Designing a minibinder against a DUF4376 domain

A lysine stands out at this site on a DUF4376 domain-containing protein from Hyphomicrobiales. It sits on a helix between a methionine-rich surface and a cluster of positive charges, facing a binder of 72 residues.

Target sequence: MDYQRILLSGPTIDGEPGLPAALVGLSDDSLADLAASVDPCPADYDGVGYWLIQEADQTPAGKVVVGSRVELVGGQPKWIEDLEDAPPPSEADVDAERDRRISAGFSFAGVIYQSRPGDRENIMGAGTAALGAMMQGALPGNLRWHGGDTDFAWIAADNSLNPMDAQTVYAFGLAAMAHKTAHIFAARAIKDANPVPADFADNIYWP

Starting binder: MAGLDFTDEQEERIEKFLKKYIRENPDYFITNIGKVDDEFLQEIRKQFPDYGITKNIQKIILFEVIMKNDDF

This is the structural model for those sequences.
């Protein structure tokens, strides 16, 4: 809660926003009652009020705040923002949005799988191993192509177990590559627009 | 690269070529990623005729280059 000292004869703004030390520690209800009930303020205020400062209007789209001041608006103190045009988004902002979307996951055979950096390393490793197993004669339906004691499965984003033979793991790897590649090229197109569109995070720019 | 007999210099040349090829052929990779095996194999073999790149080797190379790189 911010308060502005007001000379009541105008009324006019007097000095910087703030509350005198004598009033610090009062409840918001007590401060509001004091500000509303005195005109002029009791004994020590001699024609002065401490009025609650209204919040600034919402910052318009495409603007950034570079300063603020208090003005009387409709006879009440209000925060007024000093605004400038926002700079265009950076290429780094586009890269961060690309990475967020890649990491959000991808669909394969109607199931959503995670695609965080660690997941992508695991997918690459599994795809390579699956190719090796197919070269060694692993057939469709072989869930032990990895040589383990249990069926190979991939854990989806919903924590379901999804058994995969080697051929399916390879197709899964292709889906992960397609997901990543599509986002890399979408980000490239956004960065090449020069300047980067202010709304680059809108789904229309992304796969 | 797993089980691949490329020197560090050869791997660097392959990666450089593939990053350039992907950047120059975006519609190919966006639209046809699952079919890239045959066309890509022909191009990489033309560029590196003495490297002994097979269909399975180029698949491993593609996995590694795409999954390691965040931009082309």
């Amino acid at each position: 809660m911010d308060y502005q000292r007001i000379l009541l004869s105008g009324p006019t703004i007097d000095g910087e926003p703030g509350l005198p030390a004598a009033l610090v520690g009062l409840s918001d209800d007590s401060l509001a009652d004091l500000a509303a009930s005195v005109d002029p303020c009791p004994a020590d205020y001699d024609g002065v009020g401490y009025w609650l400062i209204q919040e600034a209007d919402q910052t318009p789209a495409g603007k950034v705040v570079v300063g603020s001041r208090v003005e009387l608006v409709g006879g009440q103190p209000k925060w007024i923002e000093d605004l400038e045009d926002a700079p265009p988004p950076s290429e780094a902002d586009v890269d961060a949005e690309r990475d967020r979307r890649i990491s959000a996951g991808f669909s394969f055979a109607g199931v959503i799988y995670q695609s965080r950096p660690g997941d992508r390393e695991n997918i690459m490793g599994a795809g390579t191993a699956a190719l090796g197993a197919m070269m060694q004669g692993a057939l469709p339906g072989n869930l032990r192509w990895h040589g383990g004691d249990t069926d190979f499965a991939w854990i989806a984003a919903d924590n379901s177990l999804n058994p995969m033979d080697a051929q399916t793991v390879y197709a899964f790897g292709l889906a992960a590559m397609a997901h990543k590649t599509a986002h890399i090229f979408a980000a490239r197109a956004i960065k090449d627009a020069n300047p980067v569109p202010a709304d680059f995070a809108d789904n229309i720019y992304w796969p | 690269m797993a089980g691949l007999d490329f020197t560090d210099e050869q791997e660097e040349r392959i990666e450089k070529f593939l990053k350039k090829y992907i950047r120059e052929n975006p519609d190919y990779f966006i639209t046809n990623i699952g079919k890239v095996d045959d066309e890509f194999l022909q191009e990489i073999r033309k560029q590196f005729p003495d490297y002994g790149i097979t269909k399975n080797i180029q698949k491993i190379i593609l996995f590694e280059v795409i999954m390691k790189n965040d931009d082309f």

All structures and binding changes here come from computational predictions, and none is measured. The target's lysine, K180, hydrogen-bonds to the backbone where binder helix 4 ends and forms a salt bridge with binder D70. Helix 4 lies across target M124, L131 and M177, while helices 1 and 2 meet target F185.

Each round makes one mutation in the template, the best design so far, which changes only where stated. Residues numbered up to 72 are the binder's, and higher numbers are the target's.

1. Problem: The binder's last residue, F72, rests against target I184, and its backbone hydrogen-bonds to R188. Is predicted binding stronger or weaker with F72->Y? Solution: Weaker. The variant cannot be placed reliably on the target, so its contacts are unknown. The added hydroxyl may be unwelcome beside the nonpolar I184.

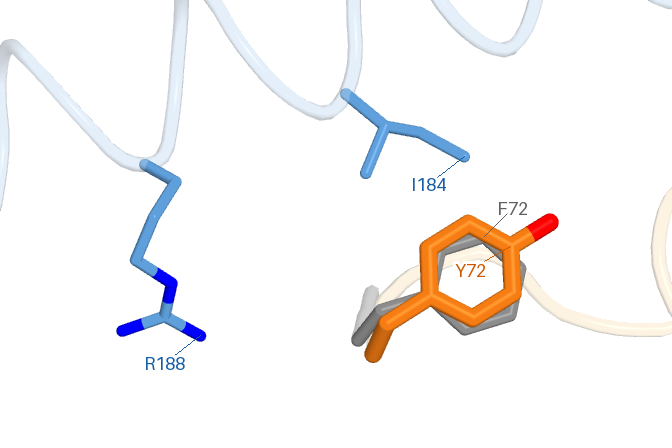
F72->Y, with the old side chain in gray, the new one in orange, and target I184 and R188 in blue. Each close-up shows one of several predicted models, with close polar atoms joined by dashes; the text counts only contacts that most of the models share.

2. Problem: I66, on helix 4, touches target M177 and makes a backbone hydrogen bond to K180. Is I66->Y predicted to be beneficial, detrimental or neutral? Solution: Detrimental. Tyrosine keeps both contacts and reaches T181, while binder E64 gains a hydrogen bond to T128. These contacts do not explain the decline, though the ring may be awkwardly large here.

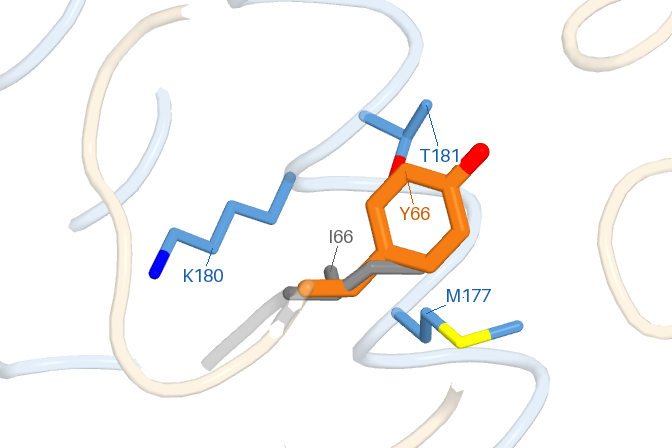
I66->Y beside target M177, K180 and T181.

3. Problem: I66->Q puts a flexible amide in the same spot by target M177 and K180. Tighter or looser predicted binding? Solution: Neither, really. Glutamine still touches M177 and trades the K180 hydrogen bond for one to T181, and E64 again bonds to T128. The gains and losses may cancel.

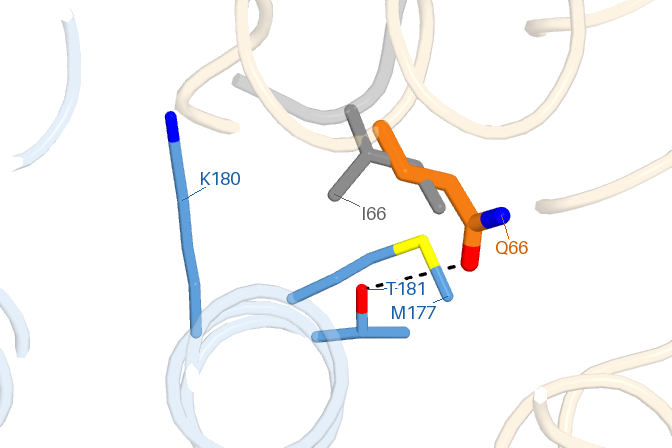
I66->Q beside target M177, K180 and T181.

4. Problem: F72->D replaces the ring lying against target I184 with a short acid. Is modelled binding stronger or weaker? Solution: Much weaker. No dependable arrangement of the complex emerges. An acid might seem to suit nearby R188, but losing the nonpolar ring probably matters more.

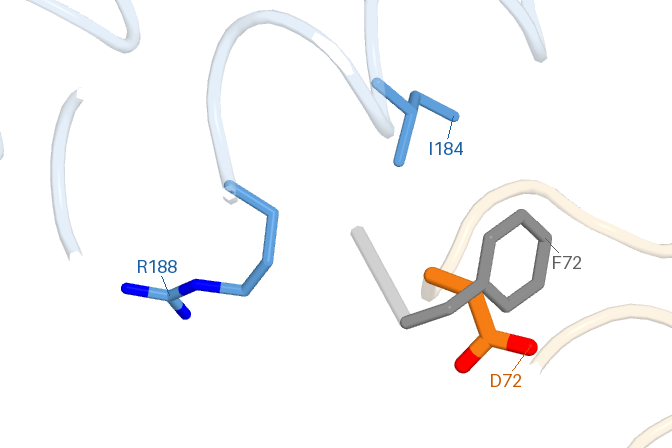
F72->D with target I184 and R188.

5. Problem: I60, on helix 4, leans on target L131. Which label fits the prediction for I60->M: beneficial, detrimental or neutral? Solution: Neutral. Methionine also meets L131, so one nonpolar side chain seems to stand in for another. Binder D71 no longer sits near the similarly charged D95, with no evident benefit.

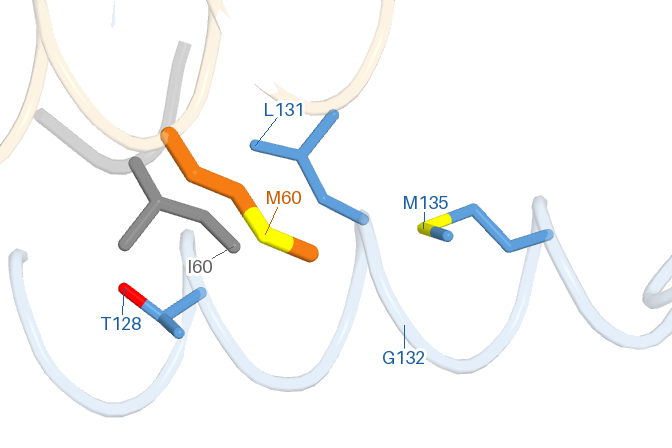
I60->M among target T128, L131, G132 and M135.

6. Problem: F72->R puts a long, positive side chain where the binder meets target I184 and R188. Is binding expected to be tighter or looser? Solution: Far looser. The binder's placement becomes uncertain. Arginine gives up the aromatic ring and may also be repelled by target R98 and R188.

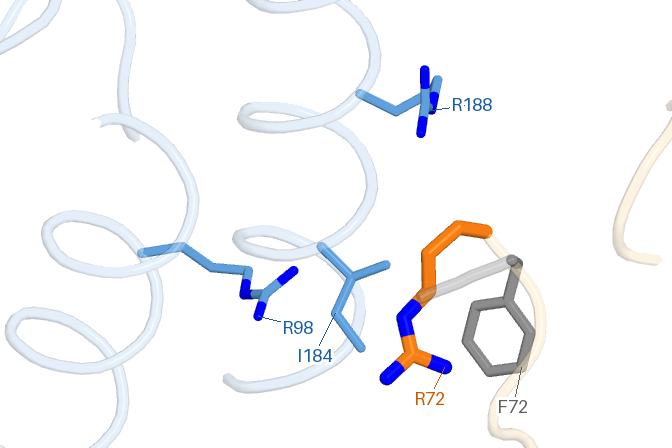
F72->R with target R98, I184 and R188.

7. Problem: I30, on helix 2, sits against target F185. Does I30->T make predicted binding stronger or weaker? Solution: Stronger, and this variant becomes the template. Threonine keeps F185 and adds T181 and A182, binder I33 reaches L174, and D71 is no longer close to D95. The smaller branched side chain may let helix 2 settle closer to the target.

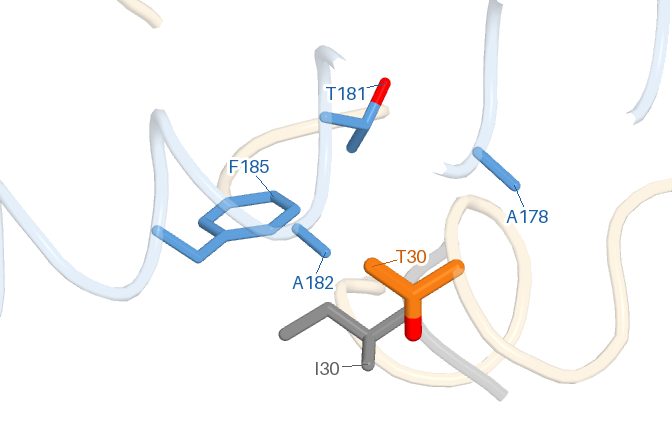
I30->T among target A178, T181, A182 and F185.

8. Problem: I22, on helix 1, also contacts target F185. Is I22->L computed to be beneficial, detrimental or neutral? Solution: Detrimental. Leucine only grazes F185, and T30 loses T181, although F72 gains contact with F185 and M67 with I123. The two side chains are the same size, so the position of the branch probably determines the fit.

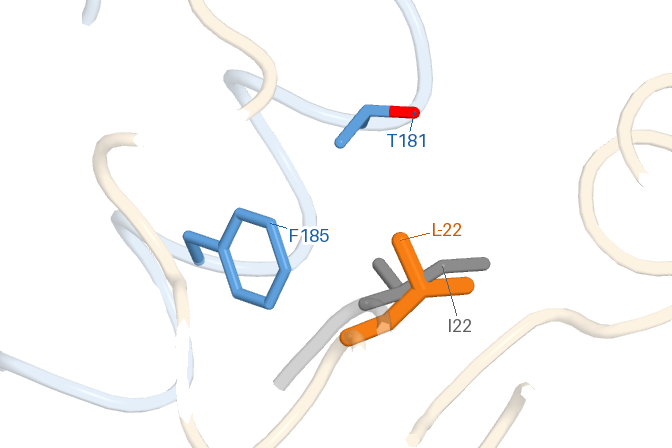
I22->L near target T181 and F185.

9. Problem: In the template, tail residue D71 forms a salt bridge with target K191. Tighter or looser modelled binding after D71->I? Solution: Looser. Isoleucine cannot make the bridge and merely brushes R98 and I184. Such light contact seems too little to repay the lost charge pair.

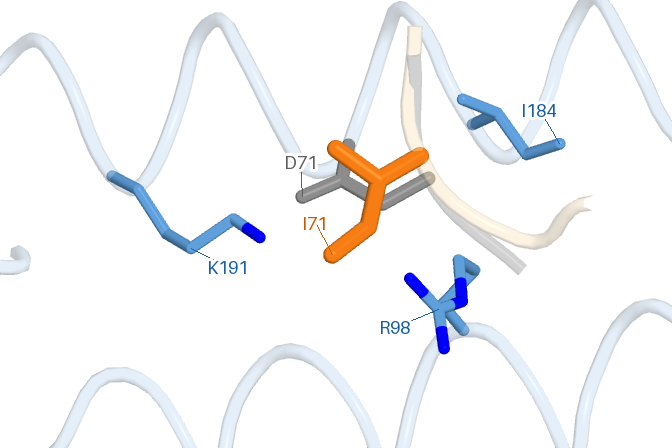
D71->I with target R98, I184 and K191.

10. Problem: I60 now rests on target T128. Is the I60->S variant's predicted binding stronger or weaker? Solution: Neither; about equal. Serine makes only faint contact with T128 and L131. Removing this much side chain without a clear cost suggests that position 60 contributes little.

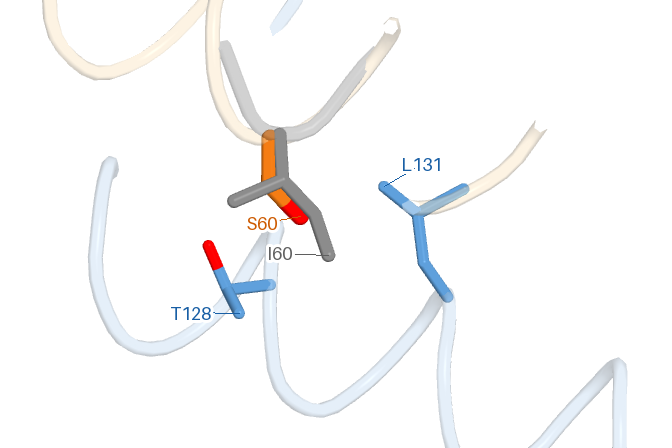
I60->S near target T128 and L131.

11. Problem: N56, early in helix 4, lies against target M135. Choose a predicted effect for N56->L: beneficial, detrimental or neutral? Solution: Strongly detrimental. Leucine looks like a natural partner for methionine, yet the variant has no trustworthy placement and so no contacts to explain the drop. Asparagine's polar group may help shape this end of the helix.

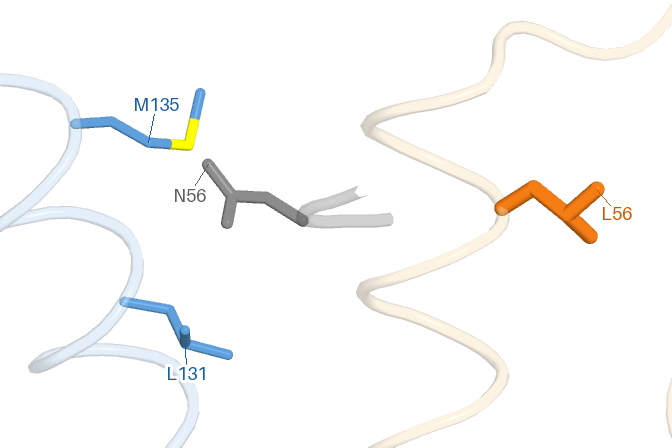
N56->L laid onto the template's pose, with target L131 and M135.

12. Problem: F72->G removes the side chain that covers target I184. Does the prediction show tighter or looser binding? Solution: Much looser. The bound arrangement is again unresolved. Glycine offers almost no nonpolar surface and probably leaves the tail more mobile.

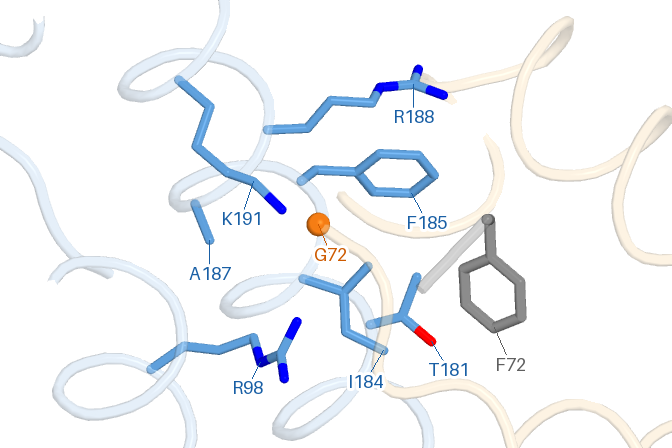
F72->G laid onto the template's pose, with target residues including I184, F185 and R188.

13. Problem: F72->W enlarges the aromatic group next to target I184. Is computed binding stronger or weaker? Solution: Far weaker. Tryptophan touches both I184 and T181, and binder M67 picks up I123, so the contacts alone do not account for the loss. The site may need phenylalanine's particular size and shape.

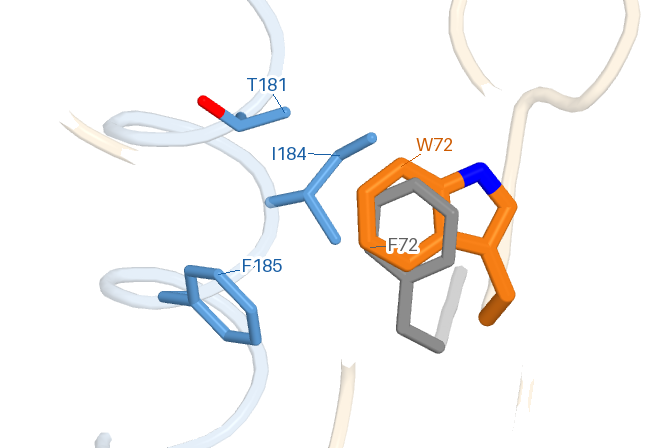
F72->W beside target T181, I184 and F185.

14. Problem: I60->Q brings a polar amide to the contact with target T128. Is the expected effect beneficial, detrimental or neutral? Solution: Neutral. Glutamine keeps the T128 contact. Together with methionine and serine, it suggests that this position tolerates changes in both size and polarity.

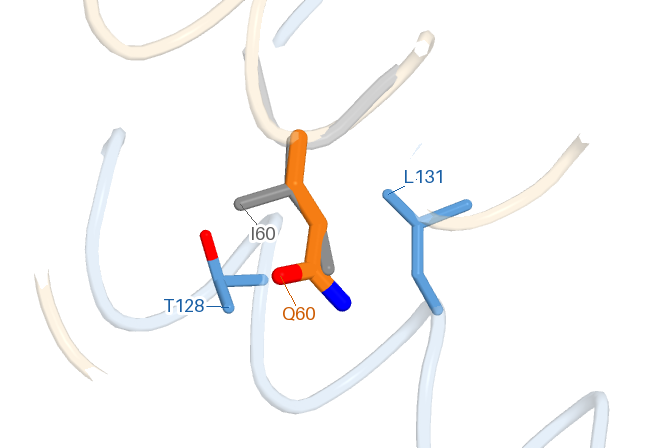
I60->Q near target T128 and L131.

15. Problem: D71->Y exchanges the acid paired with target K191 for a ring bearing a hydroxyl. Tighter or looser predicted binding? Solution: Neither, really. The salt bridge goes, as does binder L62's contact with M177, but tyrosine lies against D95 and hydrogen-bonds to it. This new polar link may supply the compensation that isoleucine lacks.

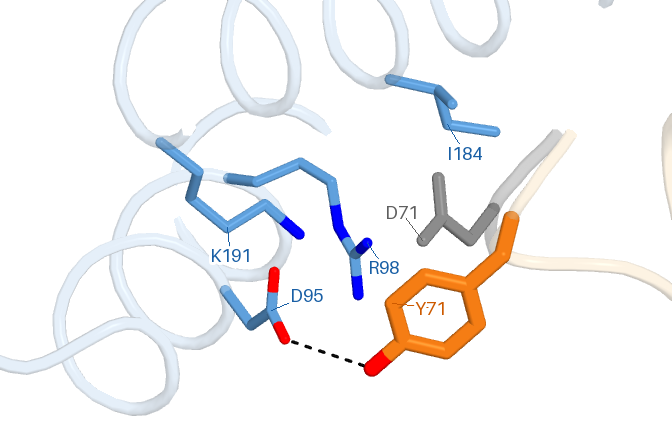
D71->Y among target D95, R98, I184 and K191.

16. Problem: F29, on helix 2, only skims target A178 and T181. Is modelled binding stronger or weaker with F29->N? Solution: Much weaker. Asparagine finds no lasting partner on the target. Elsewhere T30 loses F185, K59 loses Y170, I60 shifts from T128 to L131, and F63 gains I123 and M124. Such scattered changes suggest that the ring helps hold the binder's helices in position.

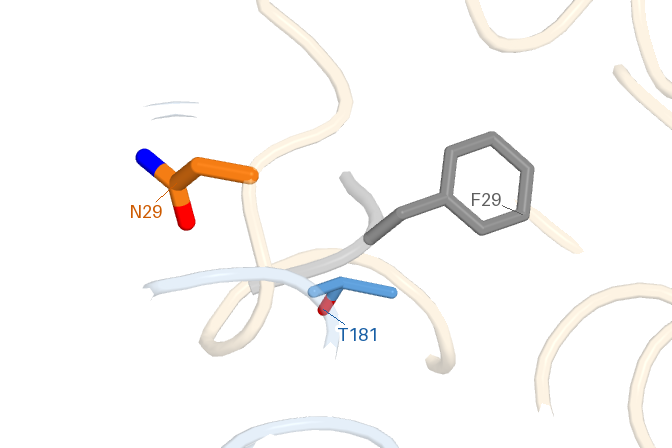
F29->N with target T181.

17. Problem: V36 lies in a loop and has no consistent contact with the target. Is V36->D predicted to be beneficial, detrimental or neutral? Solution: Beneficial, and the mutation joins the template. Aspartate also stays clear of the target, while binder F63 gains contact with M124. The effect is presumably indirect, perhaps because a charged residue suits this loop better than valine does.

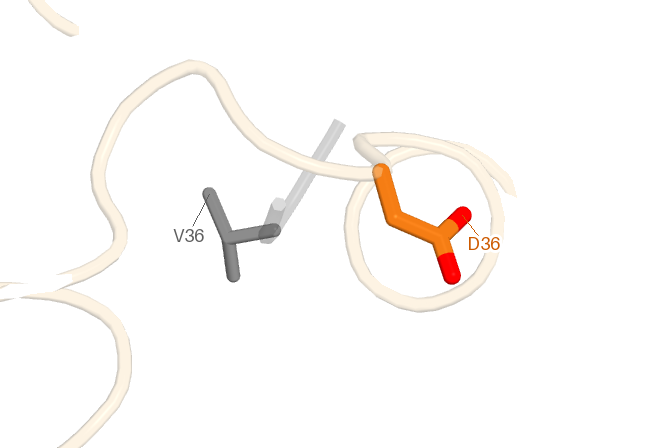
V36->D, with the earlier binder laid onto the variant's pose and no target residue near enough to draw.

The best design combines I30->T and V36->D, and its predicted binding is far better than that of the starting binder, with a confidently modelled interface.

Final binder: MAGLDFTDEQEERIEKFLKKYIRENPDYFTTNIGKDDDEFLQEIRKQFPDYGITKNIQKIILFEVIMKNDDF

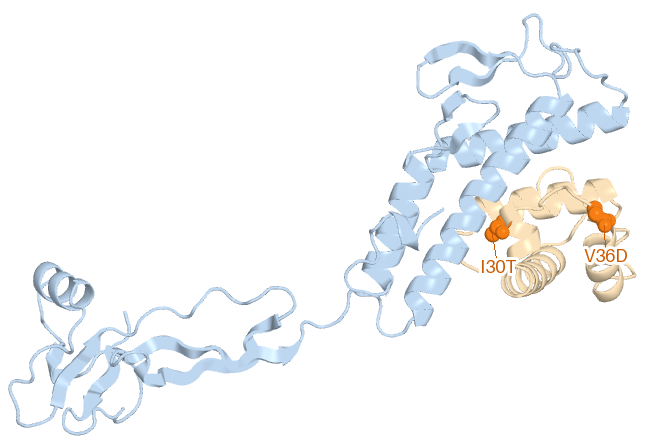
The whole final complex, with the target in pale blue, the binder in pale orange and the mutated side chains as orange spheres.

For this target, the predictions favor a helix with a nonpolar face, followed by an acidic tail ending in phenylalanine. Binder F63, I66 and M67 cover the surface around target M124 and M177, while the backbone at the helix end and D70 engage K180. Of these binder positions only 66 is varied, and it accepts isoleucine or glutamine better than tyrosine. Position 71 appears to need a polar link, either from aspartate, which pairs with R188 and K191 in the final model, or from tyrosine bonding to D95. F72 is best kept against I184, since smaller, larger and charged replacements all weaken predicted binding.

Around target F185, the predictions favor isoleucine over leucine at binder position 22 and threonine over isoleucine at 30. Away from the interface they favor aspartate at 36, while position 60 accepts varied side chains. They argue against making the lightly touching F29 small and polar, and against trading N56 for leucine simply because its neighbour on the target is nonpolar.